Interviewer: The target is acylphosphatase, and our nanobody covers a patch where one of its helices lies beside a glycine-containing loop.

The target sequence is: MTDTGESVRARILVSGHVQGVGYRAFTCRMAASRGVTGHVENLDGGQVAVDAEGNRGVLEEFLSDLKKGPVGSRVTQVQVEWSRATGRSQAFTIKQ

The starting nanobody is: DVQLVESGGGLVQPGGSLRLSCAASGFTISDYSQGWFRQAPGKEREFIGSILVKLNFPFYAVSEKGRFTISRDNSKNTLYLQMNSLRPEDTAVYYCAARDASKPSGSSDYWGQGTLVTVSS

Computed backbone of the complex, before any changes:
């Protein structure tokens, strides 16, 4: 698919049994394999927050990865807020 | 019937190495994501690392410092965990797990019975 190459931002909130099961490492691996930048962090209360930037089509595929999760996890909900890319991220990292 | 059987655990001195195996039956491991976990006495089960379906590159817990390596041998239908520079705090029961990549999260994970690793000083 030929997109214009315009970057967008997805702020993603993942709910379920998603902490202590390798979800952040999984997220980093998927982001790296797809060229997505940003970060992932555990939130108090058991959710995982992901702030990602990249091509819209790539981010949609990345979002599909996040909905599946790694073995040992259970994803019950994924919420996404789309916005303009900030251009500030150079890599994908784990916060905290 | 899907089955996972861990082996290779045992007693090892600090600084030593062990390779754990997880033999799978009832499915082809290249169609499943697999992972390693461990549980020390009195503690919650802890994630070590995983390999995703179709991507034969592992990923590891944030705290992992390059001492452990995960690999698969599709011809033997077996997942491995190479553990080096072992320390007493690595003492635990080690479990492998598998997930059908076509399923949504969590509902069909399979777990082995575990293999005990004891690192005594």
């Amino acid at each position: 698919m030929t997109d214009t190459g315009e970057s967008v931002r997805a702020r993603i909130l993942v709910s379920g049994h998603v902490q202590g099961v390798g979800y952040r490492a999984f997220t980093c691996r998927m982001a790296a394999s797809r060229g997505v930048t940003g970060h992932v962090e555990n939130l108090d209360g058991g959710q995982v927050a992901v702030d990602a930037e990249g091509n819209r089509g790539v981010l949609e595929e990345f979002l599909s990865d996040l909905k599946k999760g790694p073995v040992g996890s259970r994803v019950t909900q994924v919420q996404v807020e789309w916005s303009r890319a900030t251009g500030r991220s150079q890599a994908f990292t784990i916060k905290q | 019937d899907v089955q996972l059987v861990e082996s290779g655990g045992g007693l090892v001195q600090p600084g030593g190495s062990l390779r754990l195996s997880c033999a799978a039956s009832g499915f082809t491991i290249s169609d499943y994501s697999q992972g390693w976990f461990r549980q020390a006495p009195g503690k919650e089960r802890e994630f070590i690392g995983s390999i995703l379906v179709k991507l034969n590159f592992p990923f590891y817990a944030v705290s992992e410092k390059g001492r452990f390596t995960i690999s698969r041998d599709n011809s033997k239908n077996t997942l491995y965990l190479q553990m080096n520079s072992l320390r007493p705090e690595d003492t635990a029961v080690y479990y492998c797990a598998a997930r059908d990549a076509s399923k949504p999260s969590g509902s069909s994970d399979y777990w082995g019975q575990g293999t005990l690793v004891t690192v005594s000083s």

How do they meet?

Designer: Numbering sequentially along each chain, the target helix presents A25, F26, R29 and M30 to the binder's CDR2. The target loop, G69 to S73, offers the side chain of V71 and exposed backbone to CDR3. Structures and outcomes here are computed rather than measured, with each effect drawn from a comparison of predicted interfaces. Every mutant is judged against the reference, the best design up to that point.

Interviewer: What happens with the binder replacements F59P and S105F?

Designer: They are predicted to be harmful. In the reference, binder F59 rests against target A25 and F26, while binder S105 hydrogen-bonds to the backbone of target V75. The mutant has no reliable modelled placement. It removes both an aromatic ring and a hydroxyl, and either could matter.

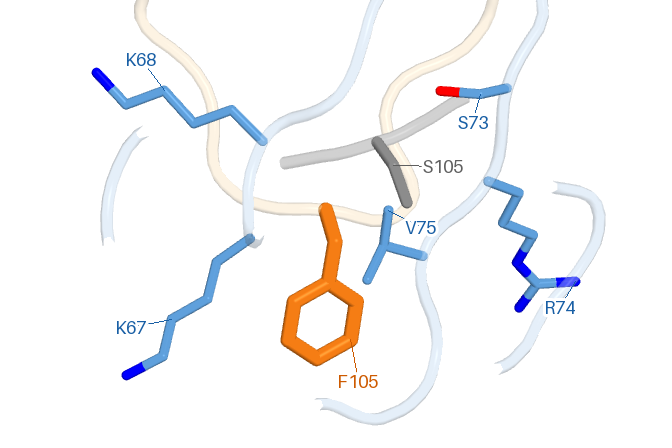
S105F is overlaid on the reference pose near target K67, K68 and V75, with the old side chain gray, the new one orange and target residues blue. Only one of the repeated predictions is pictured each time, with dashes for its possible hydrogen bonds; the text counts only contacts that most of the models share.

Interviewer: And S50G with A98L?

Designer: That is a predicted loss. Binder S50 in CDR2 and A98 in CDR3 both graze target V71, and the mutant's position is uncertain. Glycine may loosen the backbone, or leucine may crowd the site, but such faint contacts do not settle it.

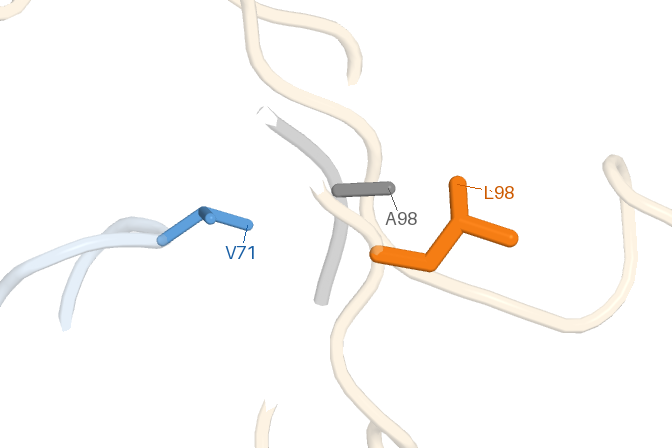
A98L is shown beside target V71.

Interviewer: How do A101T and S108V fare in CDR3?

Designer: They are predicted to weaken binding. Binder A101 only brushes target K68, and binder S108 has no lasting target partner. The mutant cannot be placed with confidence, and the old contacts do not explain why.

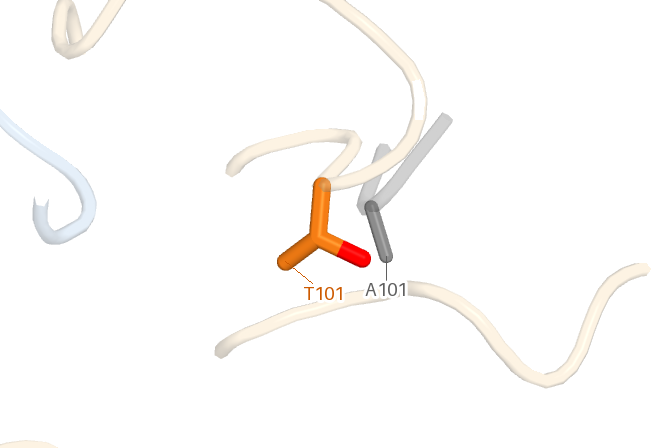
A101T is overlaid on the reference pose, with no target residue close enough to draw.

Interviewer: What about S33M and Q34M in CDR1?

Designer: They bring a large predicted gain, and this mutant becomes the reference. Binder S33 hardly reaches target V71, whereas M33 nestles against target F26, P70 and V71. Methionine's flexible, nonpolar chain plausibly fills the space between helix and loop. Binder position 34 stays marginal to V71, so M33 looks the likelier contributor, though the two are not separated. Elsewhere, binder F59 gains target P70, binder S105 gains a hydrogen bond to the backbone of target K67, and binder L52 loses target F26.

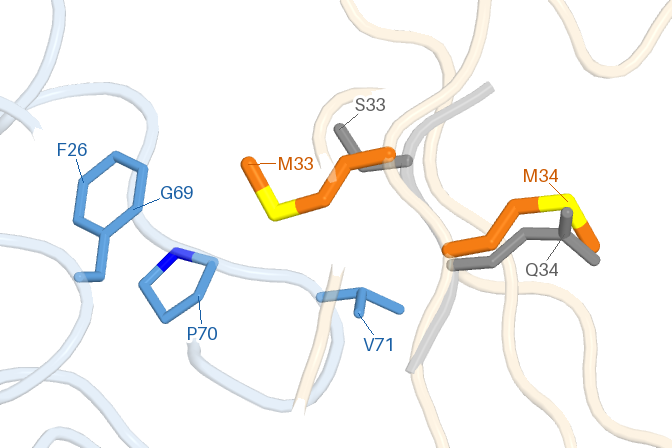
S33M and Q34M are shown with target F26, G69, P70 and V71.

Interviewer: What do F57Y and F59I do in CDR2?

Designer: The pair is predicted to impair binding. Binder position 57 lies against target R29 with either ring. Binder I59 keeps target A25 and R29 but loses the contacts that F59 makes with target F26 and P70. I infer that the smaller, branched side chain cannot span helix and loop as the ring does.

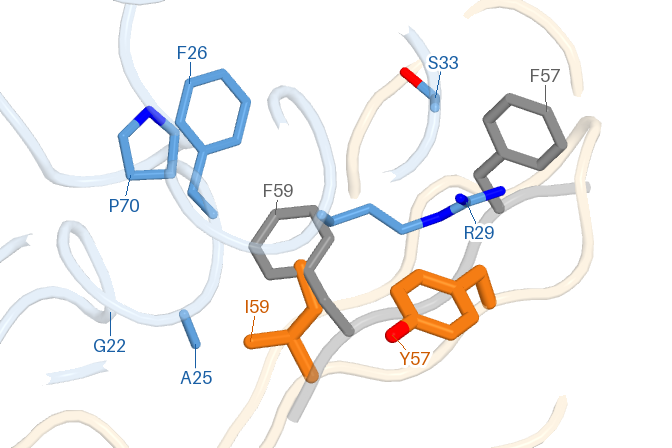
F59I and F57Y are shown with target A25, F26, R29 and P70.

Interviewer: And M33Y together with D109W?

Designer: A large loss is predicted, with no dependable pose. Binder M33 occupies the nonpolar site by target F26, while binder D109 in CDR3 contacts target V71 and hydrogen-bonds to the backbone of target G72. Bulky, rigid rings might fit poorly in either place.

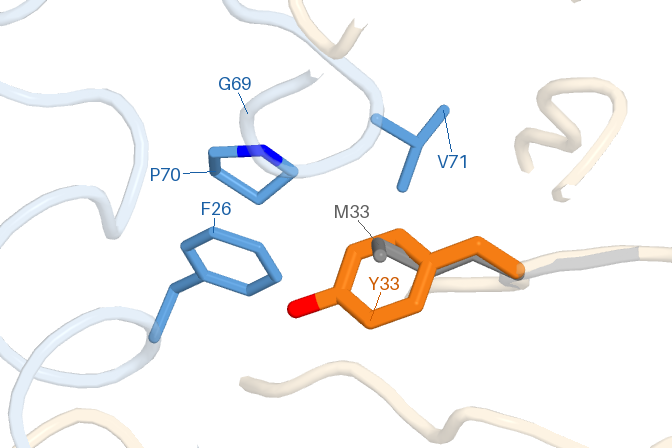
M33Y is overlaid on the reference pose among target F26, P70 and V71.

Interviewer: How does M33I with K103S compare?

Designer: It is predicted to destabilize the complex. Binder I33 only skims target G69 and V71, giving up methionine's close fit against target F26, P70 and V71. Binder position 103 remains at the fringe of target K68. That suggests being hydrophobic is not enough at 33, and reach matters too.

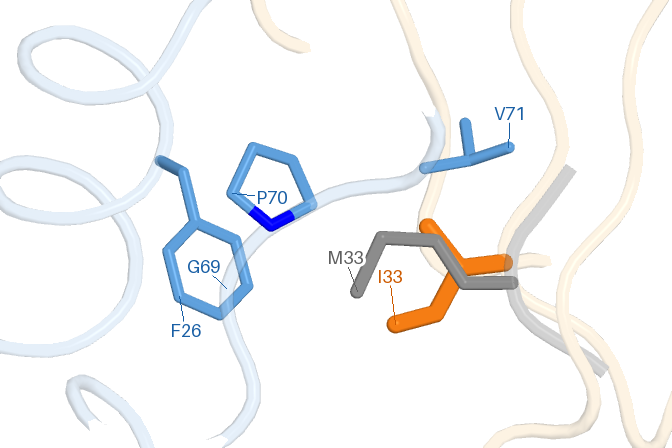
M33I is shown with target F26, G69, P70 and V71.

Interviewer: What about M33V with P58Y?

Designer: This mutant is predicted to be harmful. Binder V33 holds target V71 but not F26 or P70, as might be expected of a short side chain, and binder position 58 still just grazes target R29. Other contacts shift both ways: binder F57 gains target M30, for example, while binder F59 loses target R29.

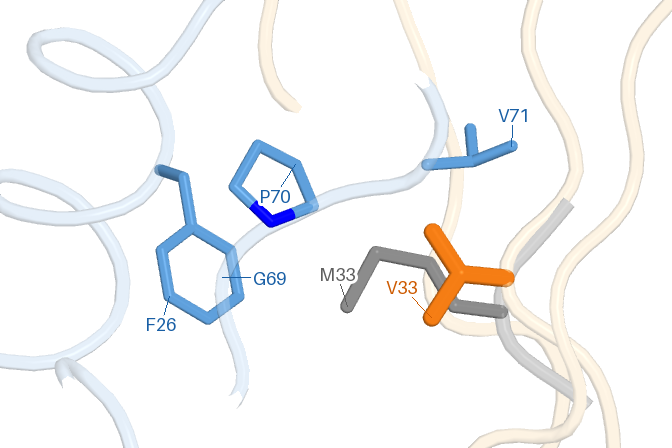
M33V is shown with target F26, P70 and V71.

Interviewer: And P58T with K103S?

Designer: Together they are predicted to be helpful, and both enter the reference. Their own faint contacts, with target R29 and K68 respectively, are unchanged. Target M30 passes from binder L52 to binder F57, and binder S105 loses its bond to target K67. Removing proline may let CDR2 settle differently, but the contacts give no clear explanation. Since K103S appears here too, M33I seems the likelier cause of that earlier loss.

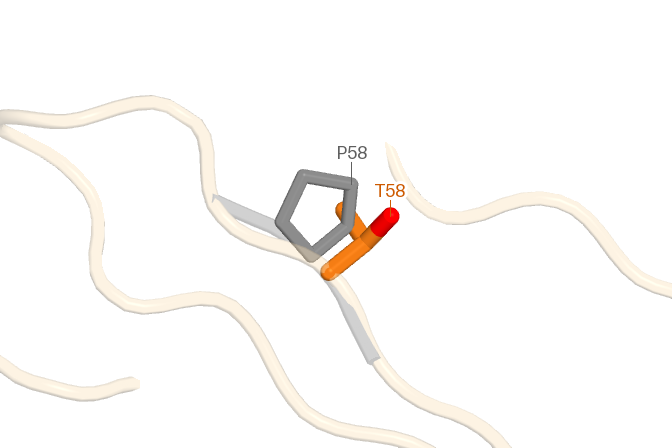
P58T is shown with no target residue near enough to draw.

Interviewer: What follows from F57W and A97E?

Designer: They are predicted to weaken binding greatly. Binder F57 lies along target R29, M30 and S33, and binder A97 sits at the edge of target V71. No trustworthy pose emerges. Tryptophan may be too large for the helix contact, or glutamate may bring a charge into nonpolar surroundings.

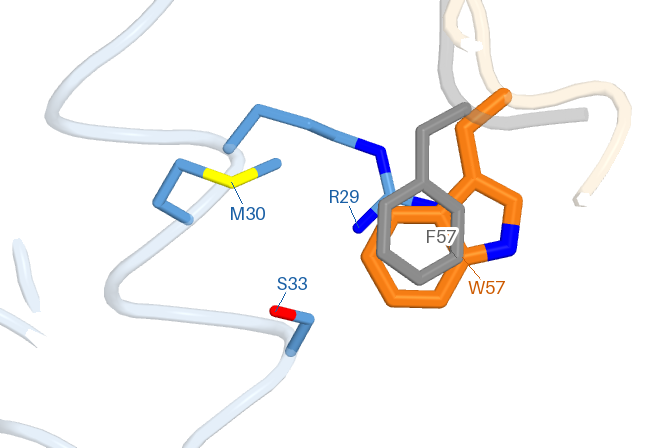
F57W is overlaid on the reference pose beside target R29, M30 and S33.

Interviewer: And if F57W is paired with M34F?

Designer: That is also a large predicted loss, with the placement unresolved. Binder M34 has only a glancing contact with target V71, so a ring there might disturb the nanobody's own packing. The shared replacement casts suspicion on tryptophan against the target helix, although neither mutant isolates it.

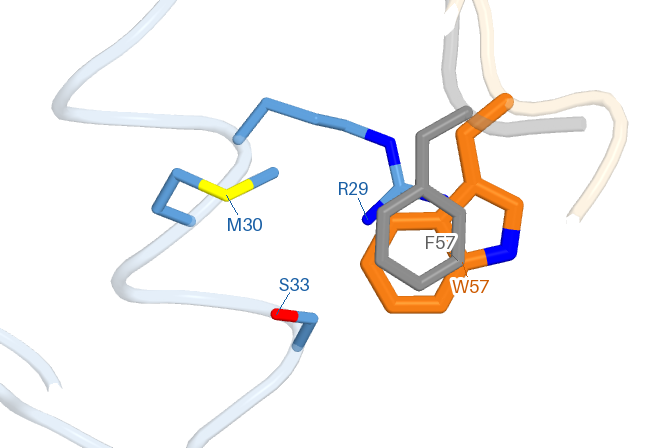
This mutant's F57W is laid onto the reference pose near target R29, M30 and S33.

Interviewer: How about F59L and S105A?

Designer: Binding is predicted to be severely impaired. Binder F59 spans target A25, F26, R29 and P70, and binder S105 now hydrogen-bonds to the backbone of target K68 and V75. The new contacts are uncertain, but leucine lacks the ring's broad face and alanine lacks the hydroxyl, so both could contribute.

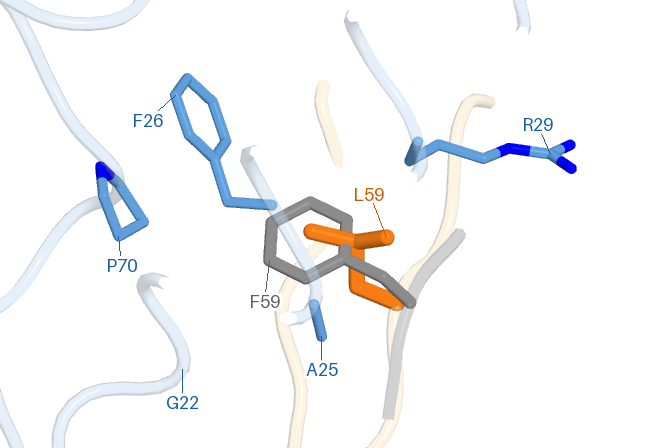
F59L is shown with target A25, F26, R29 and P70.

Interviewer: What is the effect of S50M with S105Y?

Designer: They are predicted to destabilize the complex strongly. Binder M50 presses against target P70 and V71, where serine only brushed V71, but binder F59 loses P70. Binder Y105 leans on target K67 and K68, without serine's backbone hydrogen bonds or its contact with target V75. Binder L52 also regains target M30. Apparently the added packing does not make up for what is lost.

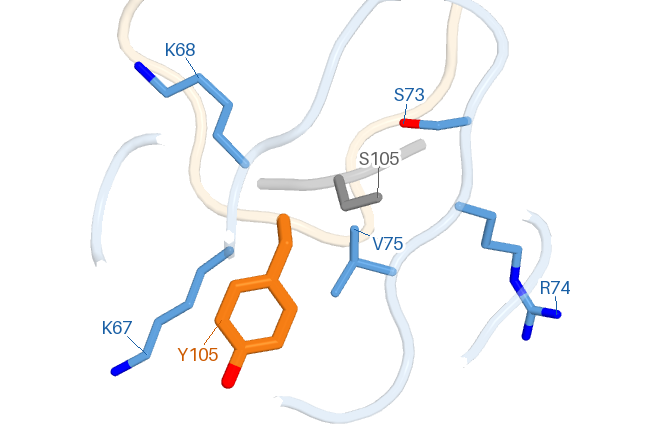
S105Y is shown with target K67, K68, S73, R74 and V75.

Interviewer: And S50A with S102D?

Designer: These are predicted to strengthen binding, and the reference takes both. Binder A50 drops serine's faint contact with target V71, while binder position 102 stays on the margin of target K68. Aspartate might attract that lysine's positive charge, but the contacts alone do not account for the gain.

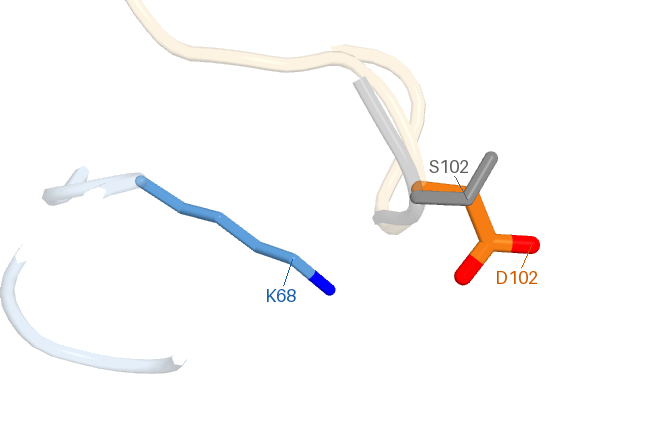
S102D is shown near target K68.

Interviewer: What do R99A and S103D do?

Designer: They are predicted to be very harmful, leaving no credible pose. Binder R99 in CDR3 hydrogen-bonds to the backbone of target K68, G69, P70 and S73, and lies against P70 and V71. Arginine's hydrogen-bond donors suit exposed carbonyls, and alanine's side chain has none. Binder S103 only skirts target K68, so R99A is the stronger suspect.

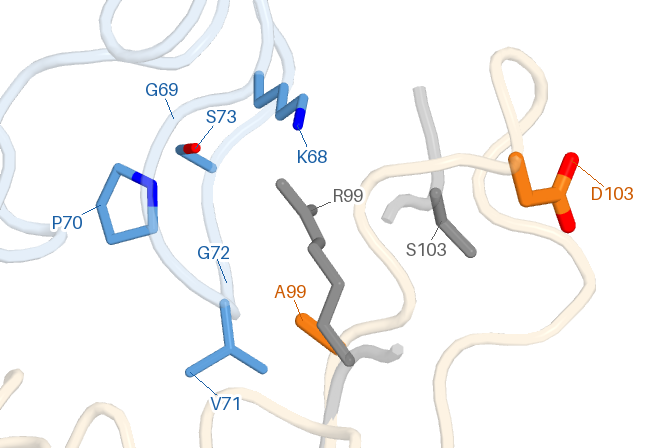
R99A and S103D are overlaid on the reference pose along target K68 to S73.

Interviewer: How does M33L with D109Q turn out?

Designer: The predicted loss is large, and the mutant's contacts cannot be assigned reliably. Branched leucine may not follow binder M33 between target F26, P70 and V71. Glutamine is longer than binder D109 and uncharged, which could upset the hydrogen bond to target G72.

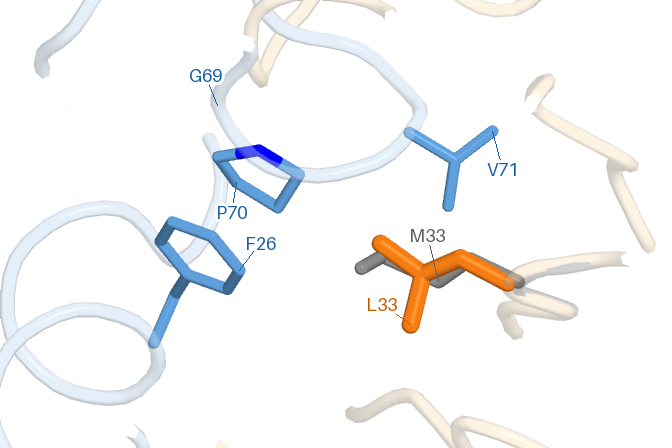
M33L is overlaid on the reference pose with target F26, P70 and V71.

Interviewer: And R99L with D109S?

Designer: Binding is predicted to weaken sharply, and no pose is convincing. In the reference, both binder residues flank target V71 and hydrogen-bond to the loop's backbone. Leucine keeps some nonpolar bulk but, like alanine, cannot supply arginine's bonds. Serine may be too short to reach target G72.

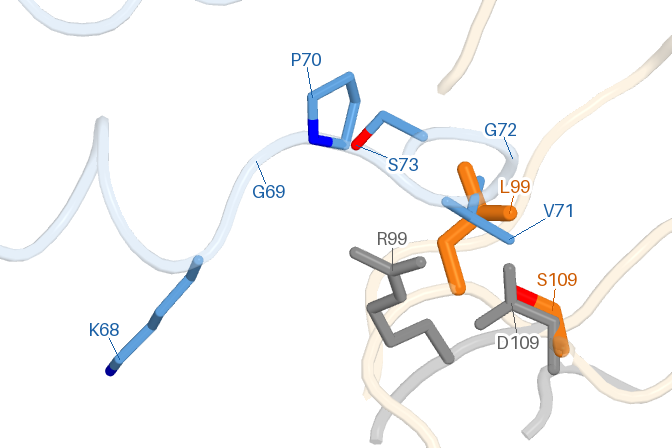
R99L and D109S are overlaid on the reference pose along target K68 to S73.

Interviewer: What about M33W and S105E?

Designer: They are predicted to destabilize the complex greatly. Binder W33 keeps target F26 and V71 but trades P70 for M30. Binder E105 touches target K67, losing serine's contacts with target K68 and V75, including the V75 backbone bond. Both larger side chains seem to find new neighbors at the cost of more useful ones.

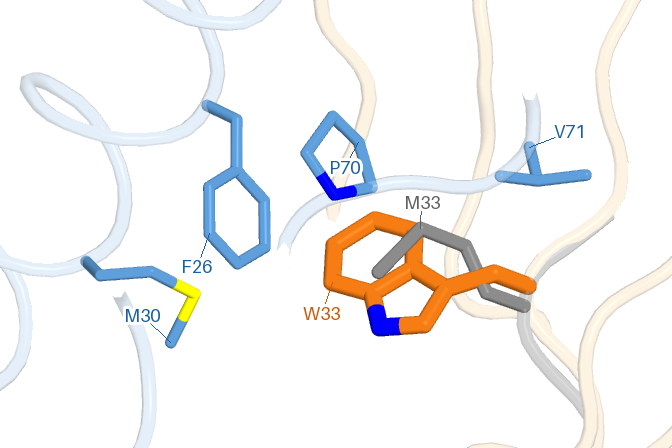
M33W is shown with target F26, M30, P70 and V71.

Interviewer: Which design ranks best overall?

Designer: The one carrying S33M, Q34M, S50A, P58T, S102D and K103S. It shows a large predicted gain over the start, and its interface is modelled with confidence.

Its sequence is: DVQLVESGGGLVQPGGSLRLSCAASGFTISDYMMGWFRQAPGKEREFIGAILVKLNFTFYAVSEKGRFTISRDNSKNTLYLQMNSLRPEDTAVYYCAARDADSPSGSSDYWGQGTLVTVSS

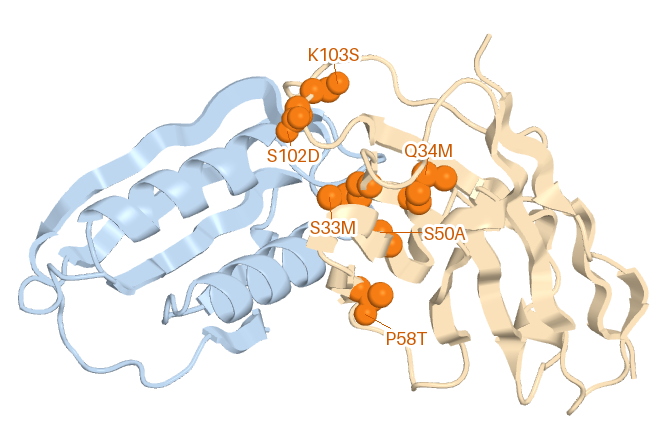
The whole final complex is shown with the target pale blue, the binder pale orange and the side chains that differ from the start as orange spheres.

Interviewer: So what does this target want from a binder?

Designer: The predictions favor nonpolar packing between its helix and loop, together with hydrogen bonds to its exposed backbone. For packing, that means flexible methionine at binder position 33 against target F26, P70 and V71, and phenylalanines at binder 57 and 59 along the helix. For hydrogen bonds, it means binder R99 along the loop, D109 at target G72 and a small S105 at target V75. Binder framework residues F37, F47, V62 and W111 complete the surface.

At the binder's margins, the predictions favor A50 with D102, and T58 with S103. They disfavor mutants with branched or aromatic residues at 33, tryptophan at 57, no ring at 59, or replacements of R99, S105 or D109. Because the replacements come in pairs, each preference at a single position remains an inference.